User: The target is a bacterial DUF86 domain-containing protein.

Target sequence: MSRDESYLLDIAKFCRTILRLTENMTQADFEGDERTQLAVLYEITIIGEVVKRLSSEFCDRHSAVEWRQIAGMRDRLIHDYDEVKLDLVWQVVQTNIPELLEYIIPLLPERSPGG

Starting minibinder: MKKEKKYSKEAKKELMKEIVEFSKELRKERRELKKEIANGGEGEEELARVKAALRAARRLWWALFMDDDITEEKFEEYKKEFEELKAER

Predicted starting complex, target first:
């Protein structure tokens, strides 16, 4: 398993965690749940960090994904370091996270005898 | 003065929300089409159109997300692109 494949497994895990944390929530539920908000932001941050470790060769082969924007996404979700743009975080959960996960699933190591 | 900045901020948020809802509908269609194709049905050409629409919607969302100081003119360009995207569907 290559380093990029290992990173993709991590990214998929974190995307799935976000989706589990927000399952069956409305936007109003999310905006009233500080624990979930913080957990989602943490996962988005970690996704960005792992994305930065992807090889440039891999990112070039998969240029349909906005890797650079994803890596810097967390910084734009927080206004002036102290205000979370909750409506934008919710939009990320509703679109960017499912899209990223669906894109990388076919790229993950196959479920083989080891796994 | 304030009108220009307030209009762009509120209008930007609403457009981004519309793009999100459009994308969610397209993802649902993509899933349904993939199931039909996997079961021996037709739909390859429609799936390609849905995938292209999703890519375009994602590009527009990111452009709006990254543009902190959007002008009224630039906003109208994004809105026009989105309306054309919806019409192609």
């Amino acid at each position: 398993m290559s380093r990029d494949e290992s990173y993709l497994l991590d990214i998929a895990k974190f995307c799935r965690t976000i989706l589990r944390l927000t399952e069956n929530m409305t936007q109003a539920d999310f905006e009233g749940d500080e624990r979930t908000q913080l957990a989602v932001l943490y996962e988005i941050t970690i996704i960005g960090e792992v994305v930065k470790r992807l090889s440039s060769e891999f990112c070039d082969r998969h240029s349909a994904v906005e890797w650079r924007q994803i890596a810097g996404m967390r910084d734009r979700l927080i206004h002036d370091y102290d205000e979370v743009k909750l409506d934008l975080v919710w939009q990320v959960v509703q679109t960017n996270i499912p899209e990223l996960l669906e894109y990388i699933i076919p790229l993950l190591p196959e479920r083989s005898p080891g796994g | 003065m304030k009108k220009e900045k307030k209009y762009s901020k509120e209008a930007k948020k609403e457009l981004m929300k519309e793009i999100v809802e459009f994308s969610k509908e397209l993802r649902k269609e993509r899933r349904e089409l993939k199931k039909e194709i996997a079961n021996g049905g037709e739909g390859e050409e429609e799936l390609a159109r849905v995938k292209a629409a999703l890519r375009a919607a994602r590009r527009l969302w990111w452009a709006l997300f990254m543009d902190d100081d959007i002008t009224e003119e630039k906003f109208e360009e994004y809105k026009k692109e989105f309306e054309e995207l919806k019409a192609e569907r």

Model: All structures and binding outcomes here are computational predictions, and none has been measured.

User: What do the binder substitutions R27->A and R58->G do?

Model: They are predicted to impair binding severely. In the starting binder, R27 on helix 1 hydrogen-bonds to the target's Q94 backbone, while R58 on helix 2 forms salt bridges with target E66 and E99. The new design has no reliable docked position. Losing positive charge beside these acids is a plausible cause, though glycine may also weaken the helix.

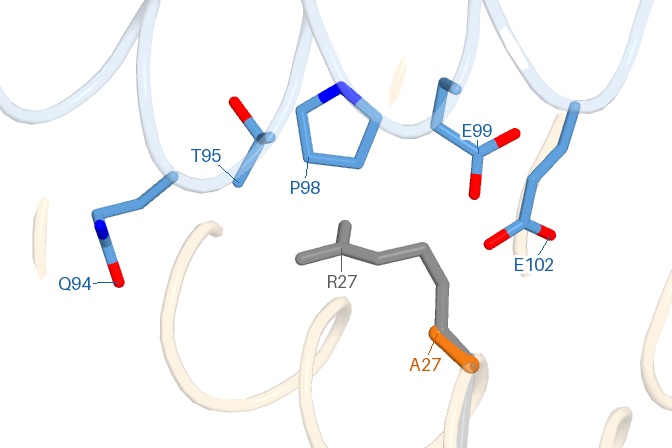
R27->A, overlaid on the earlier pose near target Q94, E99 and E102, with the old side chain gray, the new one orange and target residues blue. Dashes in these pictures mark polar contacts in a single prediction; the text counts only contacts that most of the models share.

User: What about W62->N on helix 2?

Model: It ranks far lower than the start, which remains the current lead. Binder W62 lies against target E66, Q69, I70 and M73, and with asparagine no clear binding mode emerges. A small polar side chain probably cannot cover this partly hydrophobic patch.

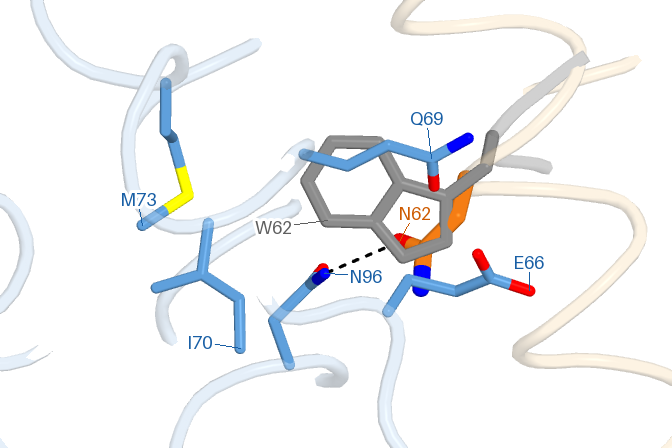
W62->N beside target E66, Q69, I70 and M73.

User: And its neighbor, W61->I?

Model: This design comes out far behind in the prediction. Binder W61 hydrogen-bonds to target Q91 and rests against V92 and N96. Isoleucine has neither the broad ring nor its hydrogen-bond donor, which may be why the complex becomes uncertain.

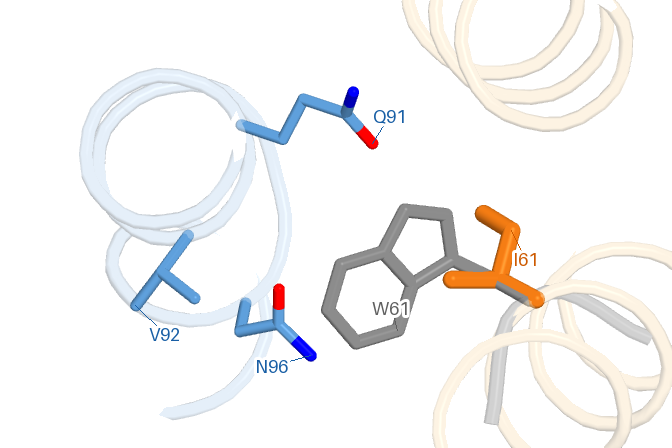
W61->I, overlaid on the earlier pose near target Q91, V92 and N96.

User: How does W62->L fare?

Model: It underperforms badly in silico, with no dependable placement on the target. Leucine is hydrophobic, so that property alone seems insufficient: the surface around target I70 and M73 may need a large, flat side chain.

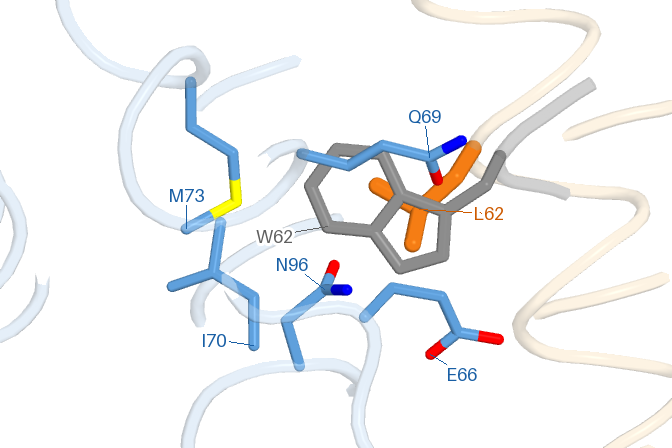
W62->L beside target E66, Q69, I70 and M73.

User: What happens with K24->I and R30->A on helix 1?

Model: The pair ranks far below the current lead. Binder I24 still touches target Q94 but gives up lysine's hydrogen bond, and A30 loses the salt bridge to target E102. On helix 2, R58 also loses its hydrogen bond to the target's A64 backbone, and W61 its contact with target N96. Either substitution could be responsible.

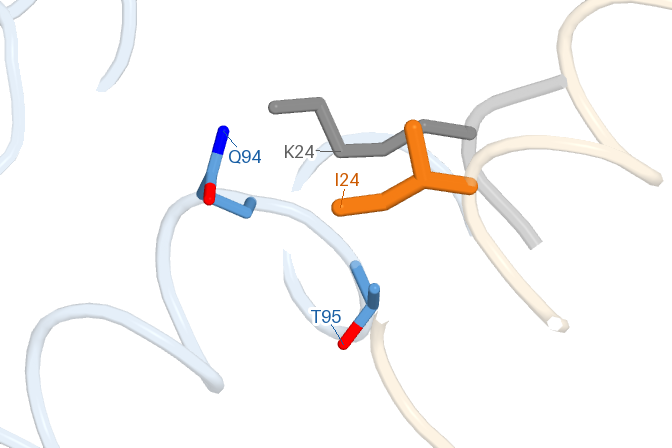
K24->I beside target Q94 and T95.

User: And W61->L together with W62->R?

Model: They are predicted to impair binding greatly. The rings that cover target V92, I70 and M73 are gone, and no convincing complex forms. This agrees with the single substitutions at both positions.

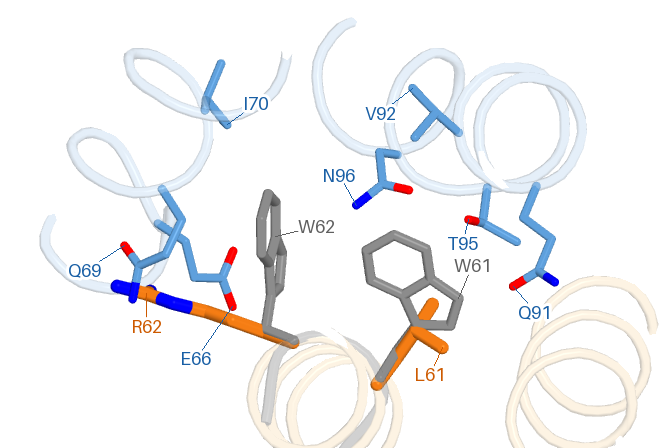
W61->L and W62->R, overlaid on the earlier pose near target E66, I70, Q91 and V92.

User: What do M16->D and R30->N do?

Model: This design falls far behind in the prediction, and its position on the target is unresolved. Binder M16, on helix 1, originally sits against target L88, a hydrophobic neighbor likely to suit aspartate poorly. Neutral asparagine also cannot replace R30's salt bridge to target E102. The two effects cannot be separated.

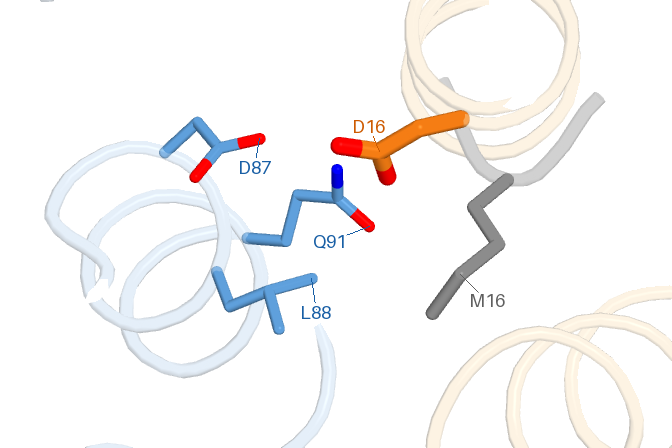
M16->D, overlaid on the earlier pose near target D87, L88 and Q91.

User: How about R27->L with L54->F?

Model: It ranks much lower, without a trustworthy docked structure. Leucine cannot make R27's hydrogen bond to the target's Q94 backbone, and it offers no charge beside target E99. Binder L54, on helix 2, only grazes E99 to begin with, so the arginine is the likelier loss, though that is an inference.

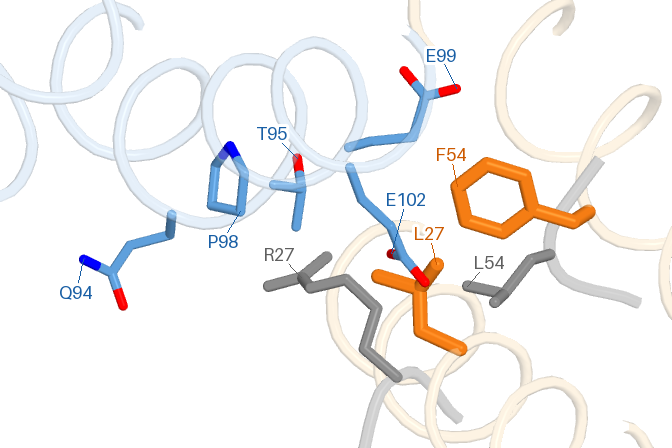
R27->L and L54->F beside target Q94, E99 and E102.

User: What about K13->R and F65->L?

Model: These are predicted to improve binding, and the design becomes the current lead. On helix 1, K13 hardly reaches target D87 and Q91, whereas R13 forms a salt bridge with D87 and leans on L88. On helix 2, F65 contacts target M73, R76, L77 and L88, while L65 keeps only R76. Binder R27 also gains a salt bridge to target E102. The new charge pairs may outweigh the lost packing, but neither substitution is tested alone.

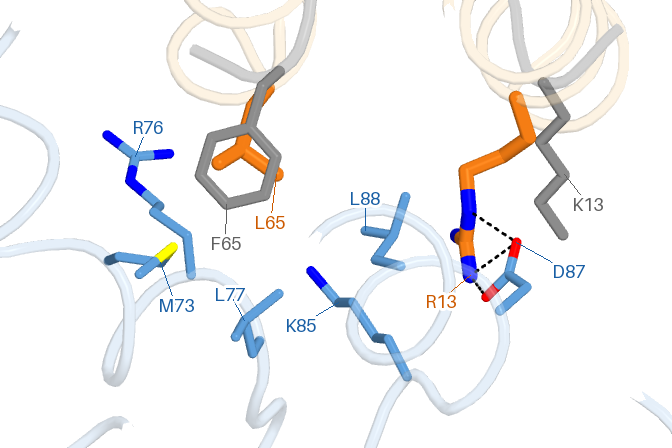
K13->R and F65->L among target M73, R76, L77, D87 and L88.

User: With those carried forward, what do M16->F and M66->E do?

Model: They underperform heavily in silico, leaving no well-defined complex. In the current lead, M16 touches target L88, and M66 on helix 2 lies against target Q69 and R76, with a backbone hydrogen bond to R76. Glutamate might seem a natural partner for that arginine, but it sacrifices methionine's hydrophobic surface. Phenylalanine may also fit poorly at position 16.

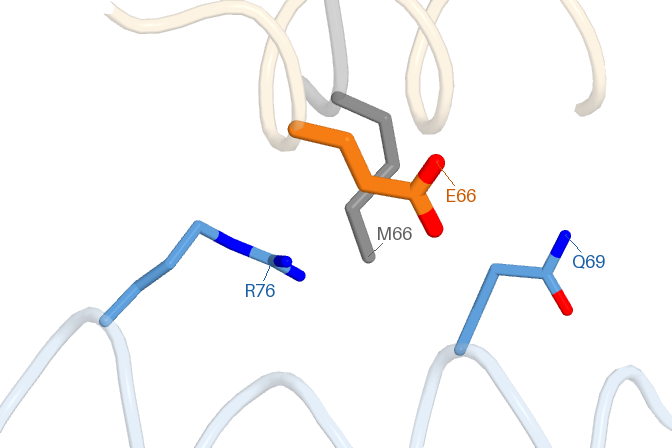
M66->E beside target Q69 and R76.

User: And V20->F on helix 1?

Model: It comes out ahead in the prediction and joins the current lead. Binder V20 contacts target Q91 and T95, and F20 extends that reach to Q94. The larger ring probably covers more of the target helix, since even polar side chains offer carbon surfaces for packing. Elsewhere, binder W62 gains contact with target N96 and binder M66 with target M73, while R27 loses touch with target P98.

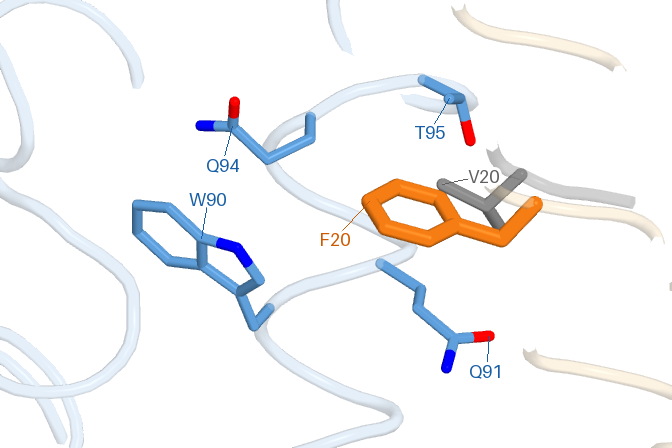
V20->F beside target W90, Q91, Q94 and T95.

User: What happens with R27->Y and D68->W?

Model: The design ranks far lower than the current lead. Binder Y27 rests against target T95 and E99 but loses arginine's salt bridges to E99 and E102. In a binder loop, D68 pairs with target R76, whereas W68 merely brushes target K85. Binder R58 also loses its salt bridge to target E66. Aromatic bulk appears to be a poor exchange for these charge pairs.

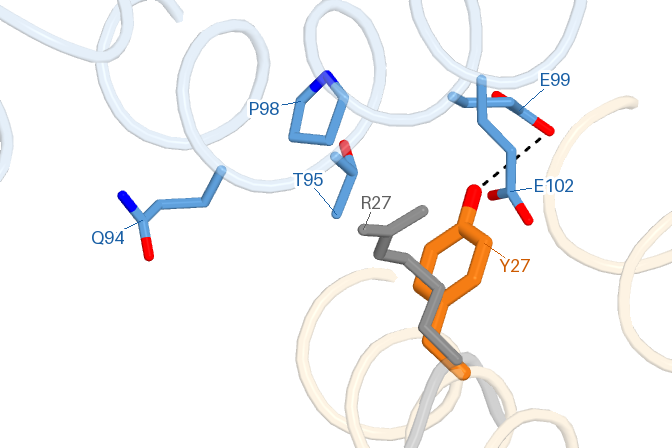
R27->Y beside target T95, E99 and E102.

User: How do S23->Q and K24->L fare?

Model: Together they outperform the current lead in silico, and both are kept. Beforehand, these helix 1 residues only skim target T95. Now Q23 sits against T95, L24 covers target Q94 and T95, and binder R27 regains contact with target P98. Closer packing along the target helix likely helps, though the credit cannot be divided.

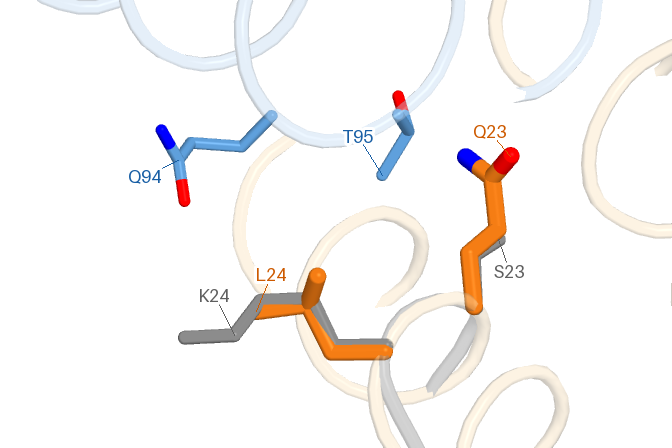
S23->Q and K24->L beside target Q94 and T95.

User: What about R27->D with L54->F?

Model: They are predicted to impair binding sharply. Binder R27 bridges to target E99 and E102, but D27 makes no lasting contact, and those acids probably repel it. Binder F54 does meet E99 more fully than leucine. However, binder L24 loses contact with target Q94 and T95, and R30 loses its salt bridge to E99.

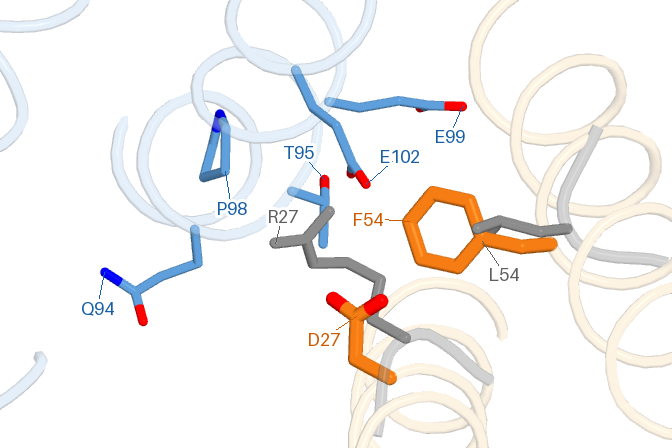
R27->D and L54->F beside target P98, E99 and E102.

User: And R27->A with L65->H?

Model: This pair comes out far behind in the prediction. Binder A27 scarcely reaches target E99, and arginine's salt bridges vanish. H65 keeps leucine's contact with target R76 and adds a backbone hydrogen bond to it, while binder M66 loses its own. Binder K34 picks up target E102, apparently without compensating. Every design lacking R27 fares poorly, although each carries a second substitution.

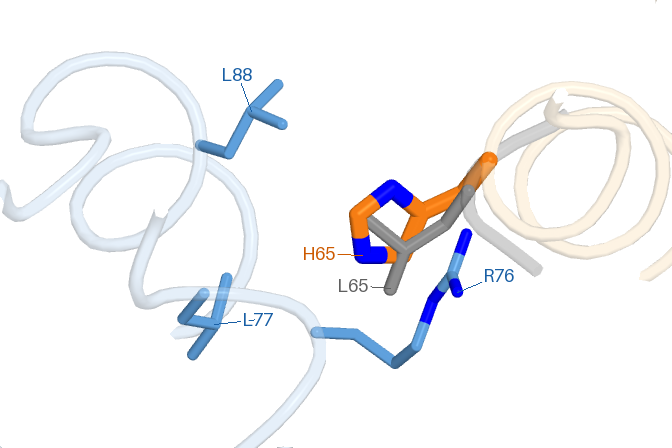
L65->H beside target R76, L77 and L88.

User: What do Q23->L and L24->N do?

Model: The design ranks lower than the current lead. Binder L23 makes only glancing contact with target T95, as does N24 with Q94 and T95, so the close packing at both positions is lost. That loosening may explain the drop, along with the loss of binder R58's hydrogen bond to target A64 and M66's contact with target M73.

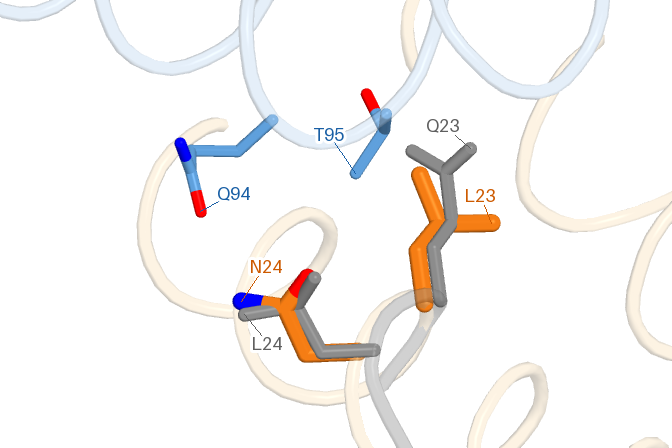
Q23->L and L24->N beside target Q94 and T95.

User: How about R30->K and W62->F?

Model: They come out about level in the prediction, so the current lead stays. Binder K30 preserves the salt bridges to target E99 and E102, and F62 touches target E66, Q69, I70, M73 and N96, as tryptophan does. Given the earlier asparagine and leucine designs, this suggests that an aromatic ring is what matters at position 62, while either positive side chain can serve at 30.

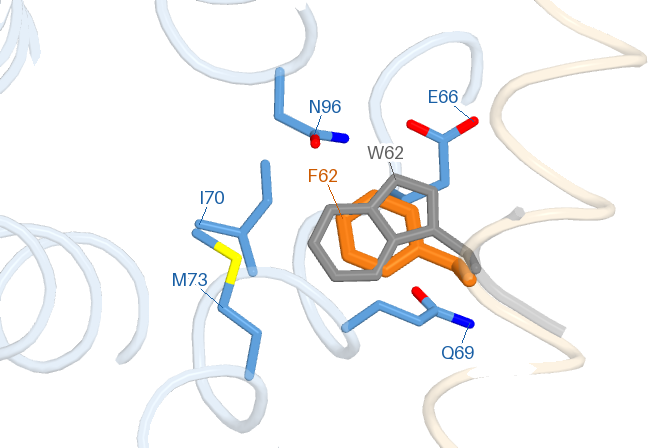
W62->F beside target E66, Q69, I70, M73 and N96.

User: Which design is best overall?

Model: The one carrying K13->R, V20->F, S23->Q, K24->L and F65->L. It ranks far higher than the start, and its interface is predicted with confidence.

Final sequence: MKKEKKYSKEAKRELMKEIFEFQLELRKERRELKKEIANGGEGEEELARVKAALRAARRLWWALLMDDDITEEKFEEYKKEFEELKAER

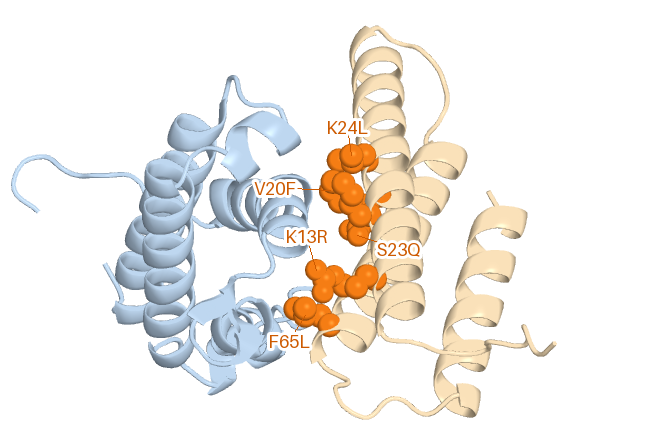
The final complex, with the target pale blue, the binder pale orange and side chains that differ from the start as orange spheres.

User: What does this target want from a binder?

Model: The predictions favor aromatic packing flanked by complementary charges. On binder helix 2, that means tryptophan at 61 against target Q91 and V92, and an aromatic ring at 62 over target I70 and M73. On helix 1, they favor phenylalanine at 20, the only gain traced to a single substitution, with Q23 and L24 extending the packing along target Q94 and T95.

Evidence for the other positions comes from paired substitutions and is less direct. The favored designs place positive side chains at binder 27, 30 and 58, facing target E66, E99 and E102, and arginine at 13, facing target D87. They keep binder D68 opposite target R76 and flexible, hydrophobic methionines at 16 and 66, while leucine suffices at 65.

The predictions argue against nonaromatic replacements at binder 61 or 62 and, more tentatively, against acids at 16, 27 or 66 and against trading salt bridges for hydrophobic bulk.